The target is the ribbon-helix-helix protein CopG domain-containing protein from Enterobacterales.

Target sequence: MGTSNDHLKFFRLRIDEDIIEKINREAQIKDGMKQDLISDVADWFATQRSKGEIPPRYFASRTCAEYEGIWVRKETAKRIEELAKTDGTNASRVLYTALARYVEKK

Starting antibody Fv, numbered sequentially along each chain (H: marks heavy, L: light, and target residues have no prefix): VH: QVQLVQSGAEVKKPGASVKVSCKASGYTFTNPFMHWVRQAPGQGLEWMGRINANDGDTKYAPRLQDRVTMTRDTSTSTVYMELSSLRSEDTAVYYCARFMDGYGMSYWGQGTTVTVSS VL: DVVMTQSPLSLPVTLGQPASISCKSSQSLDDEFLPAELHWFQQRPGQSPRRLIYKVSYRSSGVPDRFSGSGSGTDFTLKISRVEAEDVGVYYCMQSLQGPSTFGQGTRLEIK

Predicted starting complex, target first:
């Protein structure tokens, strides 16, 4: 099983239902994988942060939201982990904020 | 180790139907989408459609949607593409494929030659 | 349907020299947030196609770094920095942003 997930890193975080629904729907429209879309969104967010287009302010997920297991590309995971250290937060919060910002702007 | 194995070559008459199978073995990825792409002799690739092997949801290319049906059998990890009302211009090699975005890999079957002749 | 137009259709190249293939889409493939869903496939003689480049510029696993992709909007390019004998084949661009997914007509790369 390890070879099929060698390119991915796992995160577990709470995600609002409407955010996860929009992500699922958008992935289906593209005939793509949810983890690939999530990785693209996270890469977009990291790029916006590096340009100063989005401030280093991070959202907390709601405690009533369900936990989701999320896979992202390892290159993307490195970017969000480095960003989390730089901005004094954790990778799950960076990832949640990226998804929330993306859904908000769409 | 991942293989997509397709059924053998077929010779058909105009007006008949053909059903091509594509069986996944060694597959450990969670990407459920199987695409079908065909290639007429000396021509380029034409996307025919795709099926979500988990729930059976399908999308077809508009110019083929009246004649193509894709199905799956989850117990055998096999998907099927059936093309009806065959014409000579349907003569092609038919490929099943997984476009494995985010994994850096794609997987294509070996191709199934379908010849439609009168 | 989004029409994908490749040029040139035939590309004879001297070994070791660069090659460049253009792909133009009938509609912009830009997205405000995400990379364009523009992909490149290679089909070597007698083989099934394989993906080389996905989302404009990401190389698939096992693809040599002499292959690169670029572009935005309606204009995309695949480049091979130094053509090798194993690069002979037909190259296709494909968009998957809008259904149906559509391929360019292909570019046949040959060694002079």
């Amino acid at each position: 099983m390890g070879t099929s997930n060698d390119h991915l890193k796992f995160f577990r975080l709470r995600i609002d239902e409407d955010i996860i629904e929009k992500i699922n729907r958008e992935a289906q429209i593209k005939d793509g994988m949810k983890q690939d879309l999530i990785s693209d969104v996270a890469d977009w967010f990291a790029t916006q942060r590096s340009k100063g287009e989005i401030p280093p302010r991070y959202f907390a997920s709601r405690t009533c939201a369900e936990y989701e297991g999320i896979w992202v590309r390892k290159e993307t995971a490195k970017r969000i982990e480095e960003l989390a250290k730089t901005d004094g937060t954790n990778a799950s919060r960076v990832l949640y904020t990226a998804l929330a910002r993306y859904v908000e702007k769409k | 180790q991942v293989q997509l194995v397709q059924s053998g070559a077929e010779v058909k008459k105009p007006g008949a139907s053909v059903k091509v199978s594509c069986k996944a073995s060694g597959y450990t990825f969670t990407n459920p989408f199987m695409h079908w792409v065909r290639q007429a002799p000396g021509q380029g690739l034409e996307w025919m459609g795709r099926i979500n092997a988990n729930d059976g949801d399908t999308k077809y290319a508009p110019r083929l949607q009246d004649r193509v049906t894709m199905t799956r059998d989850t117990s055998t990890s096999t998907v099927y593409m059936e093309l009806s009302s065959l014409r000579s211009e349907d003569t092609a090699v038919y490929y099943c494929a997984r476009f494995m975005d985010g994994y850096g890999m794609s997987y294509w079957g070996q191709g199934t030659t379908v010849t439609v002749s009168s | 349907d989004v029409v994908m137009t490749q040029s040139p259709l035939s590309l004879p190249v001297t070994l070791g020299q660069p090659a460049s293939i253009s792909c133009k889409s009938s509609q912009s493939l830009d997205d405000e947030f995400l990379p364009a869903e523009l992909h490149w496939f290679q089909q070597r003689p007698g083989q099934s196609p394989r993906r080389l480049i996905y989302k404009v510029s990401y190389r698939s696993s096992g693809v040599p770094d002499r292959f690169s992709g670029s572009g935005s909007g309606t204009d995309f390019t695949l480049k091979i920095s130094r053509v090798e004998a194993e690069d002979v084949g037909v190259y296709y661009c494909m968009q998957s942003l809008q259904g149906p997914s559509t391929f360019g007509q292909g570019t046949r790369l040959e060694i002079k």

All structures and outcomes here come from computed predictions, not from measurement.

## Candidate 1: L:Lys55→Tyr

The binder is modified by L:Lys55→Tyr, and its predicted affinity falls sharply. This CDR-L2 lysine forms salt bridges with Asp36 and Asp40 on a target helix, despite lying near the positive Arg73. With tyrosine, the antibody cannot be placed reliably, so there are no new contacts to read. The acidic pair probably needs a positive partner. The starting sequence remains the working design.

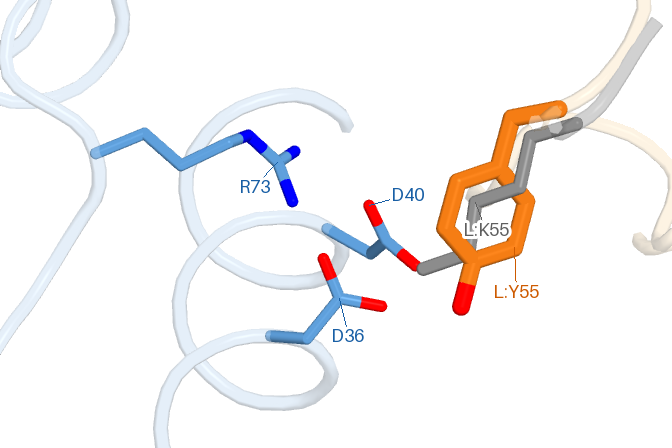
L:Lys55→Tyr is laid onto the earlier pose, with the old side chain in gray, the new in orange, and target Asp36, Asp40 and Arg73 in blue. Throughout, dashed lines are the polar contacts of just the one model drawn; the text counts only contacts that most of the models share.

## Candidate 2: L:Tyr58→Arg

The candidate carrying L:Tyr58→Arg is predicted to outperform the working design. The tyrosine, also in CDR-L2, only grazes Asp43, whereas arginine makes a salt bridge with Asp40. Its charge also comes close to Arg73, but the attraction appears to outweigh that repulsion. The edit is kept.

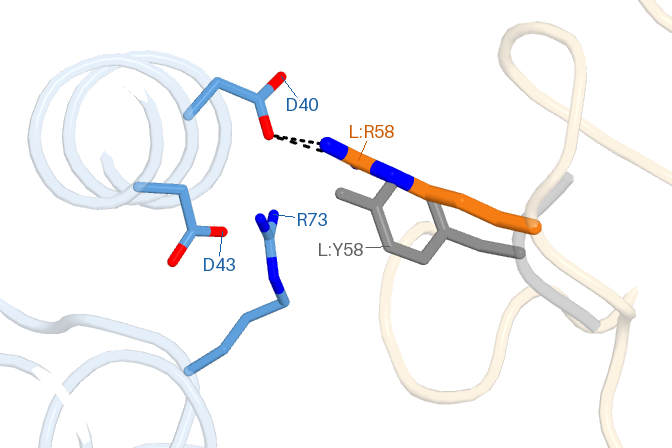
L:Tyr58→Arg is shown with target Asp40, Asp43 and Arg73.

## Candidate 3: H:Arg50→Leu

In the H:Arg50→Leu variant, the modelled interaction is greatly weakened. The CDR-H2 arginine lies against Asp31, in a target loop, and pairs with its charge. Leucine is shorter and nonpolar, and the variant has no dependable binding geometry. Losing the salt bridge is a likely cause, and arginine stays.

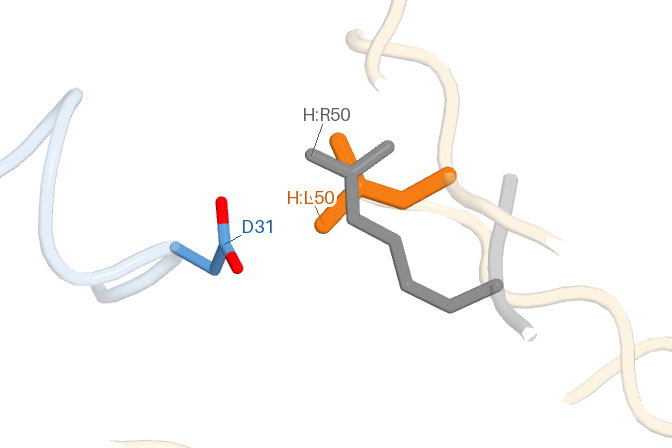
H:Arg50→Leu is shown beside target Asp31.

## Candidate 4: H:Tyr27→Asn

The H:Tyr27→Asn variant is expected to bind about as readily as the working design. This CDR-H1 tyrosine has no consistent partner at this stage, and asparagine merely brushes Gly2. Nearby, H:Thr30 loses contact with Thr3 and H:Pro32 with Met33, which suggests that those contacts contribute little. The edit is not carried forward.

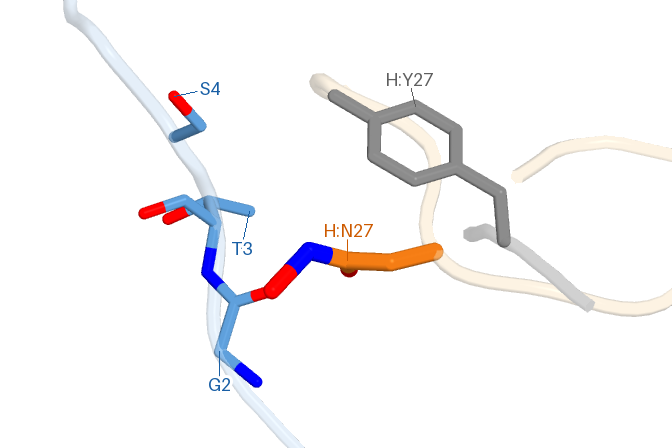
H:Tyr27→Asn is shown near target Gly2, Thr3 and Ser4, with the old binder laid onto the new pose.

## Candidate 5: H:Asp101→Ser

With H:Asp101→Ser, computed affinity drops steeply. The CDR-H3 aspartate rests against Asp36, so removing its charge might seem to relieve a repulsion. Yet the serine variant yields no trustworthy arrangement on the target. The contacts do not explain this result, a reminder that neighboring like charges alone do not make a residue dispensable. Aspartate stays.

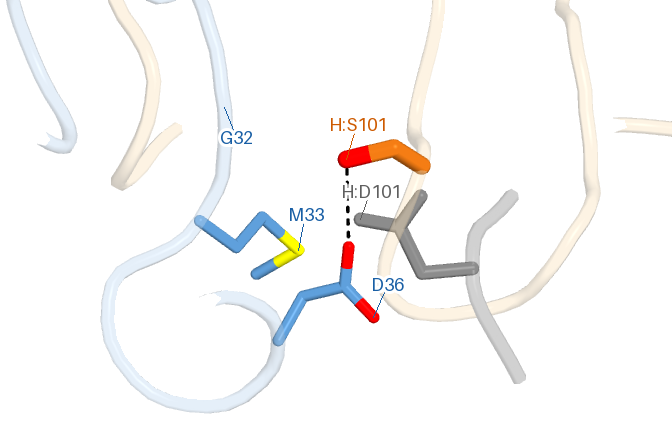
H:Asp101→Ser is shown with target Gly32, Met33 and Asp36.

## Candidate 6: L:Phe33→Ile

L:Phe33→Ile ranks above the working design in the predictions. The CDR-L1 phenylalanine sits against Trp44, Tyr102, Lys105 and Lys106, and isoleucine retains all but Lys106. Elsewhere, H:Tyr27 meets Gly2, while H:Thr30 leaves Thr3 and L:Leu34 leaves Val41. A smaller, branched hydrophobe may fit this aromatic patch more comfortably, though the contacts alone do not establish why. Isoleucine is adopted.

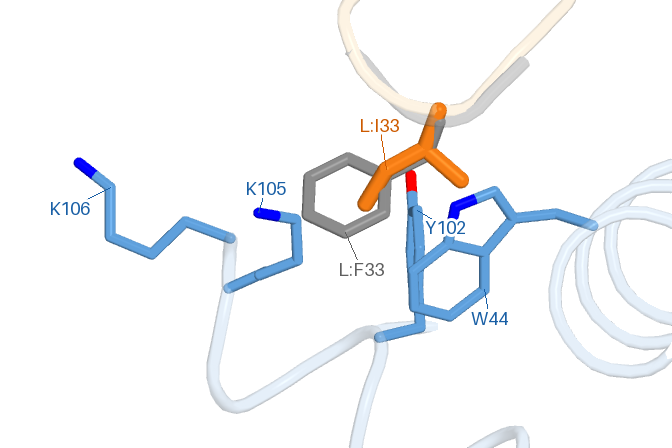
L:Phe33→Ile is shown among target Trp44, Tyr102, Lys105 and Lys106.

## Candidate 7: L:Gly99→Lys

In the L:Gly99→Lys variant, the predicted interaction is strengthened. Glycine at this CDR-L3 position makes no lasting contact, but lysine reaches Asp31 and forms a salt bridge. H:Lys59 gives up its own bridge to that aspartate, so the gain may come from a better-placed charge taking over. The edit joins the working design.

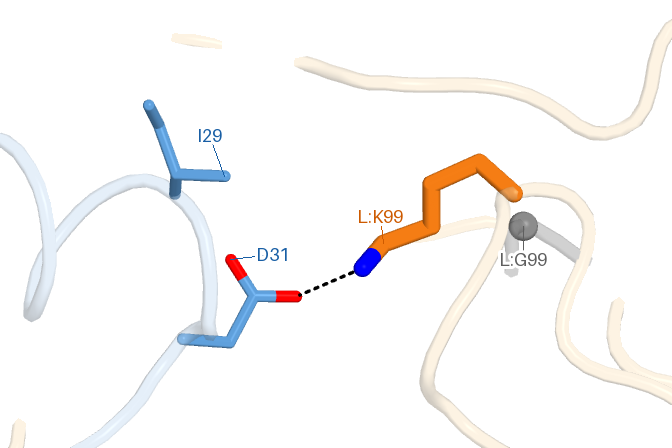
L:Gly99→Lys is shown with target Ile29 and Asp31.

## Candidate 8: L:Arg58→Val

The L:Arg58→Val variant is expected to bind less readily than the working design. Short, neutral valine loses the Asp40 salt bridge and finds no regular partner. Packing is also lost between H:Asp101 and Asp36, L:Leu34 and Leu37, and L:Pro35 and Asp40. L:Ile33 picks up Lys106 and L:Leu34 picks up Val41, but L:Asp31 approaches the similarly charged Glu26. Arginine may therefore help seat the neighboring loops, and it is retained.

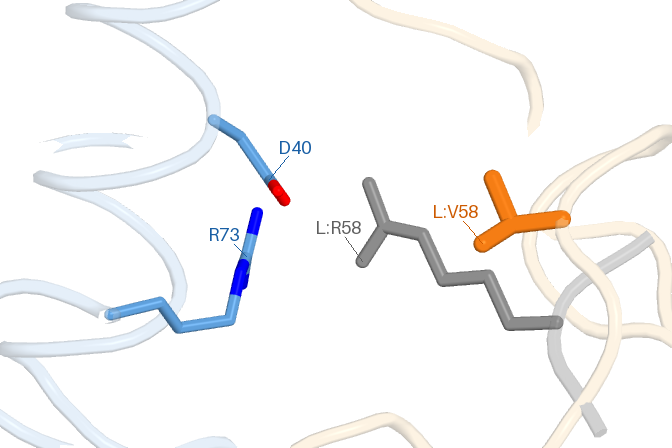
L:Arg58→Val is shown with target Asp40 and Arg73.

## Candidate 9: H:Phe33→Met

When the binder takes H:Phe33→Met, its predicted affinity holds roughly steady. Both side chains press against Asp31 from CDR-H1. A flexible nonpolar chain apparently covers this spot about as well as an aromatic ring. The working design keeps phenylalanine.

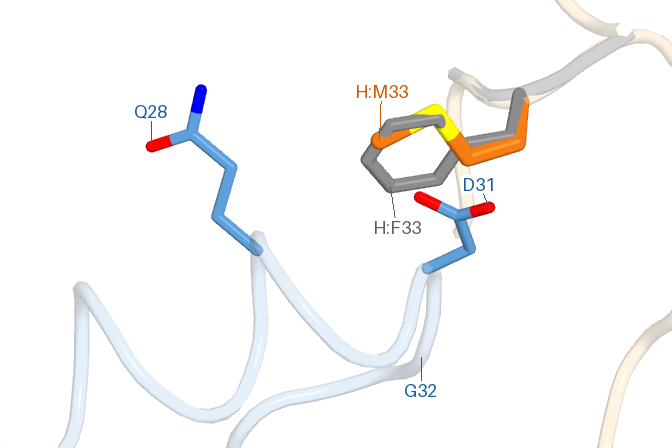
H:Phe33→Met is shown with target Gln28, Asp31 and Gly32.

## Candidate 10: L:Arg58→Trp

L:Arg58→Trp is computed to underperform the working design by a wide margin. Tryptophan lies against Asp43 and Arg73 but cannot replace the salt bridge to Asp40. CDR-L1 responds as it does with valine, trading contacts with Leu37 and Asp40 for Val41 and Lys106, and bringing L:Asp31 near Glu26. Taken together, tyrosine, valine and tryptophan suggest that this position values positive charge over bulk. Arginine stays.

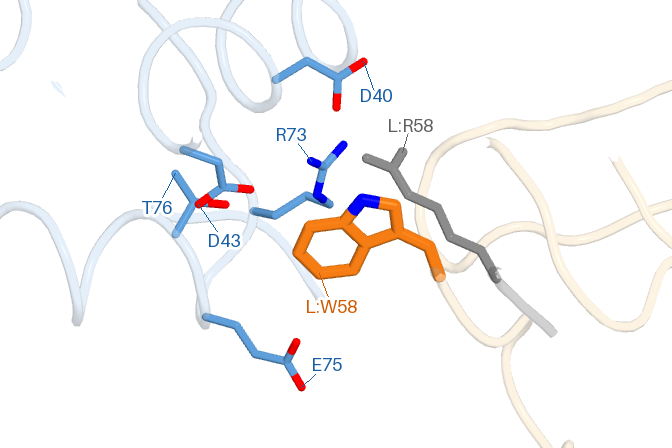
L:Arg58→Trp is shown with target Asp40, Asp43, Arg73, Glu75 and Thr76.

## Candidate 11: H:Arg50→Lys

In the H:Arg50→Lys variant, the modelled interaction is weakened. Lysine preserves both the packing and the salt bridge with Asp31, so the contacts do not distinguish the two. The penalty is milder than for leucine, although the working design has changed since then. Charge plausibly does part of the job, with arginine's broad, flat guanidinium group offering better hydrogen-bond geometry. The edit is set aside.

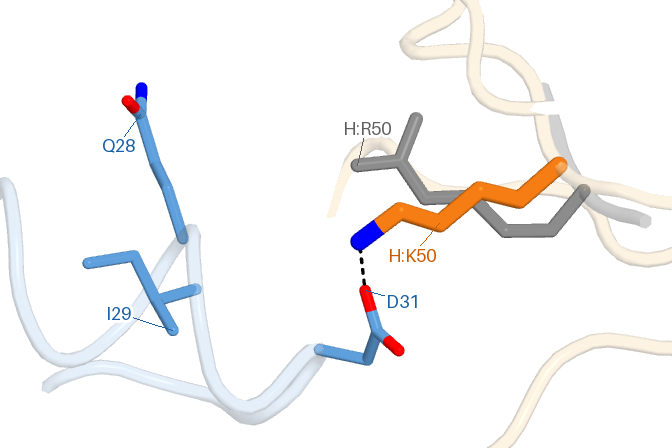
H:Arg50→Lys is shown with target Gln28, Ile29 and Asp31.

## Candidate 12: L:Ser101→Tyr

The L:Ser101→Tyr variant is predicted to bind more readily than the working design. The CDR-L3 serine has no stable contact, whereas tyrosine hydrogen-bonds to Asp31, presumably because its ring carries the hydroxyl farther out. H:Asp101 also parts from Asp36, losing both packing and a like-charge encounter. Either change could contribute, and tyrosine is carried forward.

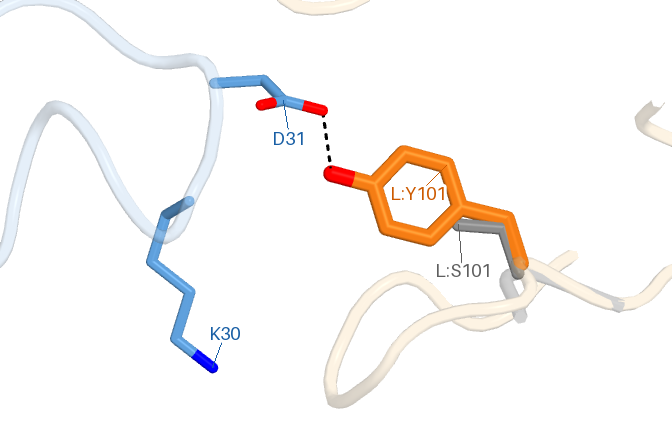
L:Ser101→Tyr is shown with target Lys30 and Asp31.

## Candidate 13: L:Tyr101→Gly

With L:Tyr101→Gly, predicted affinity falls a long way. Glycine does not engage the target, and the hydrogen bond to Asp31 disappears. The effect spreads to the heavy chain: H:Asn31 loses its bond to the Asp31 backbone, H:Phe33 separates from Gln28, and H:His35 from Asp31. Tyrosine seems to help hold the target loop against both chains, and it stays.

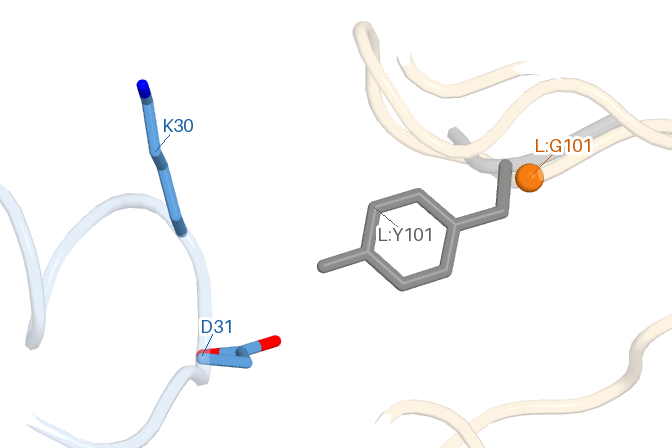
L:Tyr101→Gly is shown with target Lys30 and Asp31.

## Candidate 14: L:Leu97→Arg

L:Leu97→Arg roughly matches the working design in the predictions. Neither side chain makes a persistent contact from this CDR-L3 position, although H:Asp101 comes near Asp36 again. Added positive charge appears to offer little without a partner. Leucine is retained.

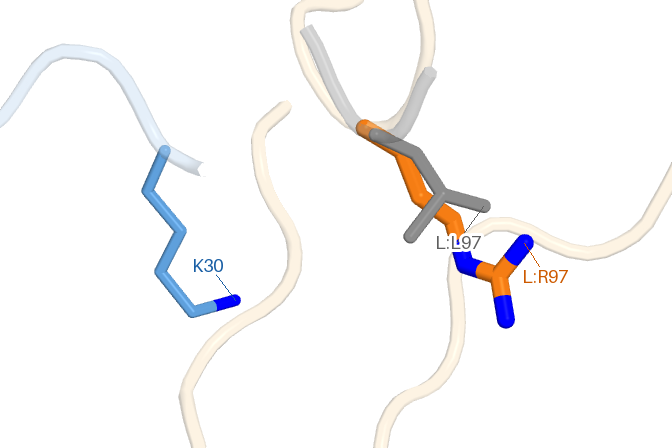
L:Leu97→Arg is shown with target Lys30.

## Candidate 15: H:Asn31→Asp

In the H:Asn31→Asp variant, the computed interaction is weakened. Both residues touch Met33 from CDR-H1, but only asparagine hydrogen-bonds to the backbone of target Asp31. Aspartate has nearly the same shape, yet it lacks the amide's hydrogen-bond donor and brings negative charge toward an acidic residue, which probably accounts for the loss. Asparagine stays.

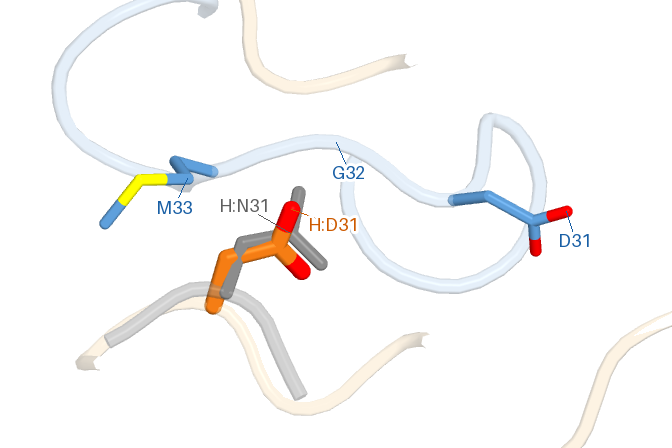
H:Asn31→Asp is shown with target Asp31, Gly32 and Met33.

## What the target favors

The best design overall is candidate 12, which carries L:Phe33→Ile, L:Tyr58→Arg, L:Gly99→Lys and L:Ser101→Tyr. It ranks far above the starting sequence, and its interface is predicted with confidence.

Final sequence: VH: QVQLVQSGAEVKKPGASVKVSCKASGYTFTNPFMHWVRQAPGQGLEWMGRINANDGDTKYAPRLQDRVTMTRDTSTSTVYMELSSLRSEDTAVYYCARFMDGYGMSYWGQGTTVTVSS VL: DVVMTQSPLSLPVTLGQPASISCKSSQSLDDEILPAELHWFQQRPGQSPRRLIYKVSRRSSGVPDRFSGSGSGTDFTLKISRVEAEDVGVYYCMQSLQKPYTFGQGTRLEIK

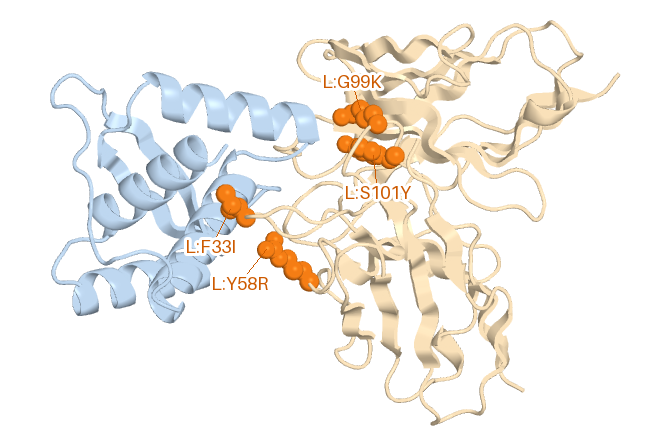
The whole final complex is shown with the target in pale blue, the binder in pale orange, and side chains that differ from the start as orange spheres.

The predictions favor a binder that surrounds target Asp31 with positive charges and hydrogen-bond donors. H:Arg50 and L:Lys99 supply salt bridges, L:Tyr101 adds a hydrogen bond, and H:Asn31 engages the backbone. H:Phe33 provides packing, a role that methionine fills about as well.

Along the helix bearing Asp36 and Asp40, they favor long, positive side chains, with L:Lys55 and L:Arg58 both pairing with Asp40. At Trp44 and Tyr102 they prefer the compact hydrophobe L:Ile33 to phenylalanine. L:Leu34 packs alongside it, and L:Asp31 and L:Glu32 pair with Lys106 and Lys105 respectively, though no edit tests these neighbors.

The predictions argue against neutral replacements for H:Arg50, L:Lys55 or L:Arg58, and even against lysine for H:Arg50. They also disfavor an acid in place of H:Asn31, a small residue in place of L:Tyr101, and serine in place of H:Asp101. New positive charge is favored where it can reach an acidic partner on the target.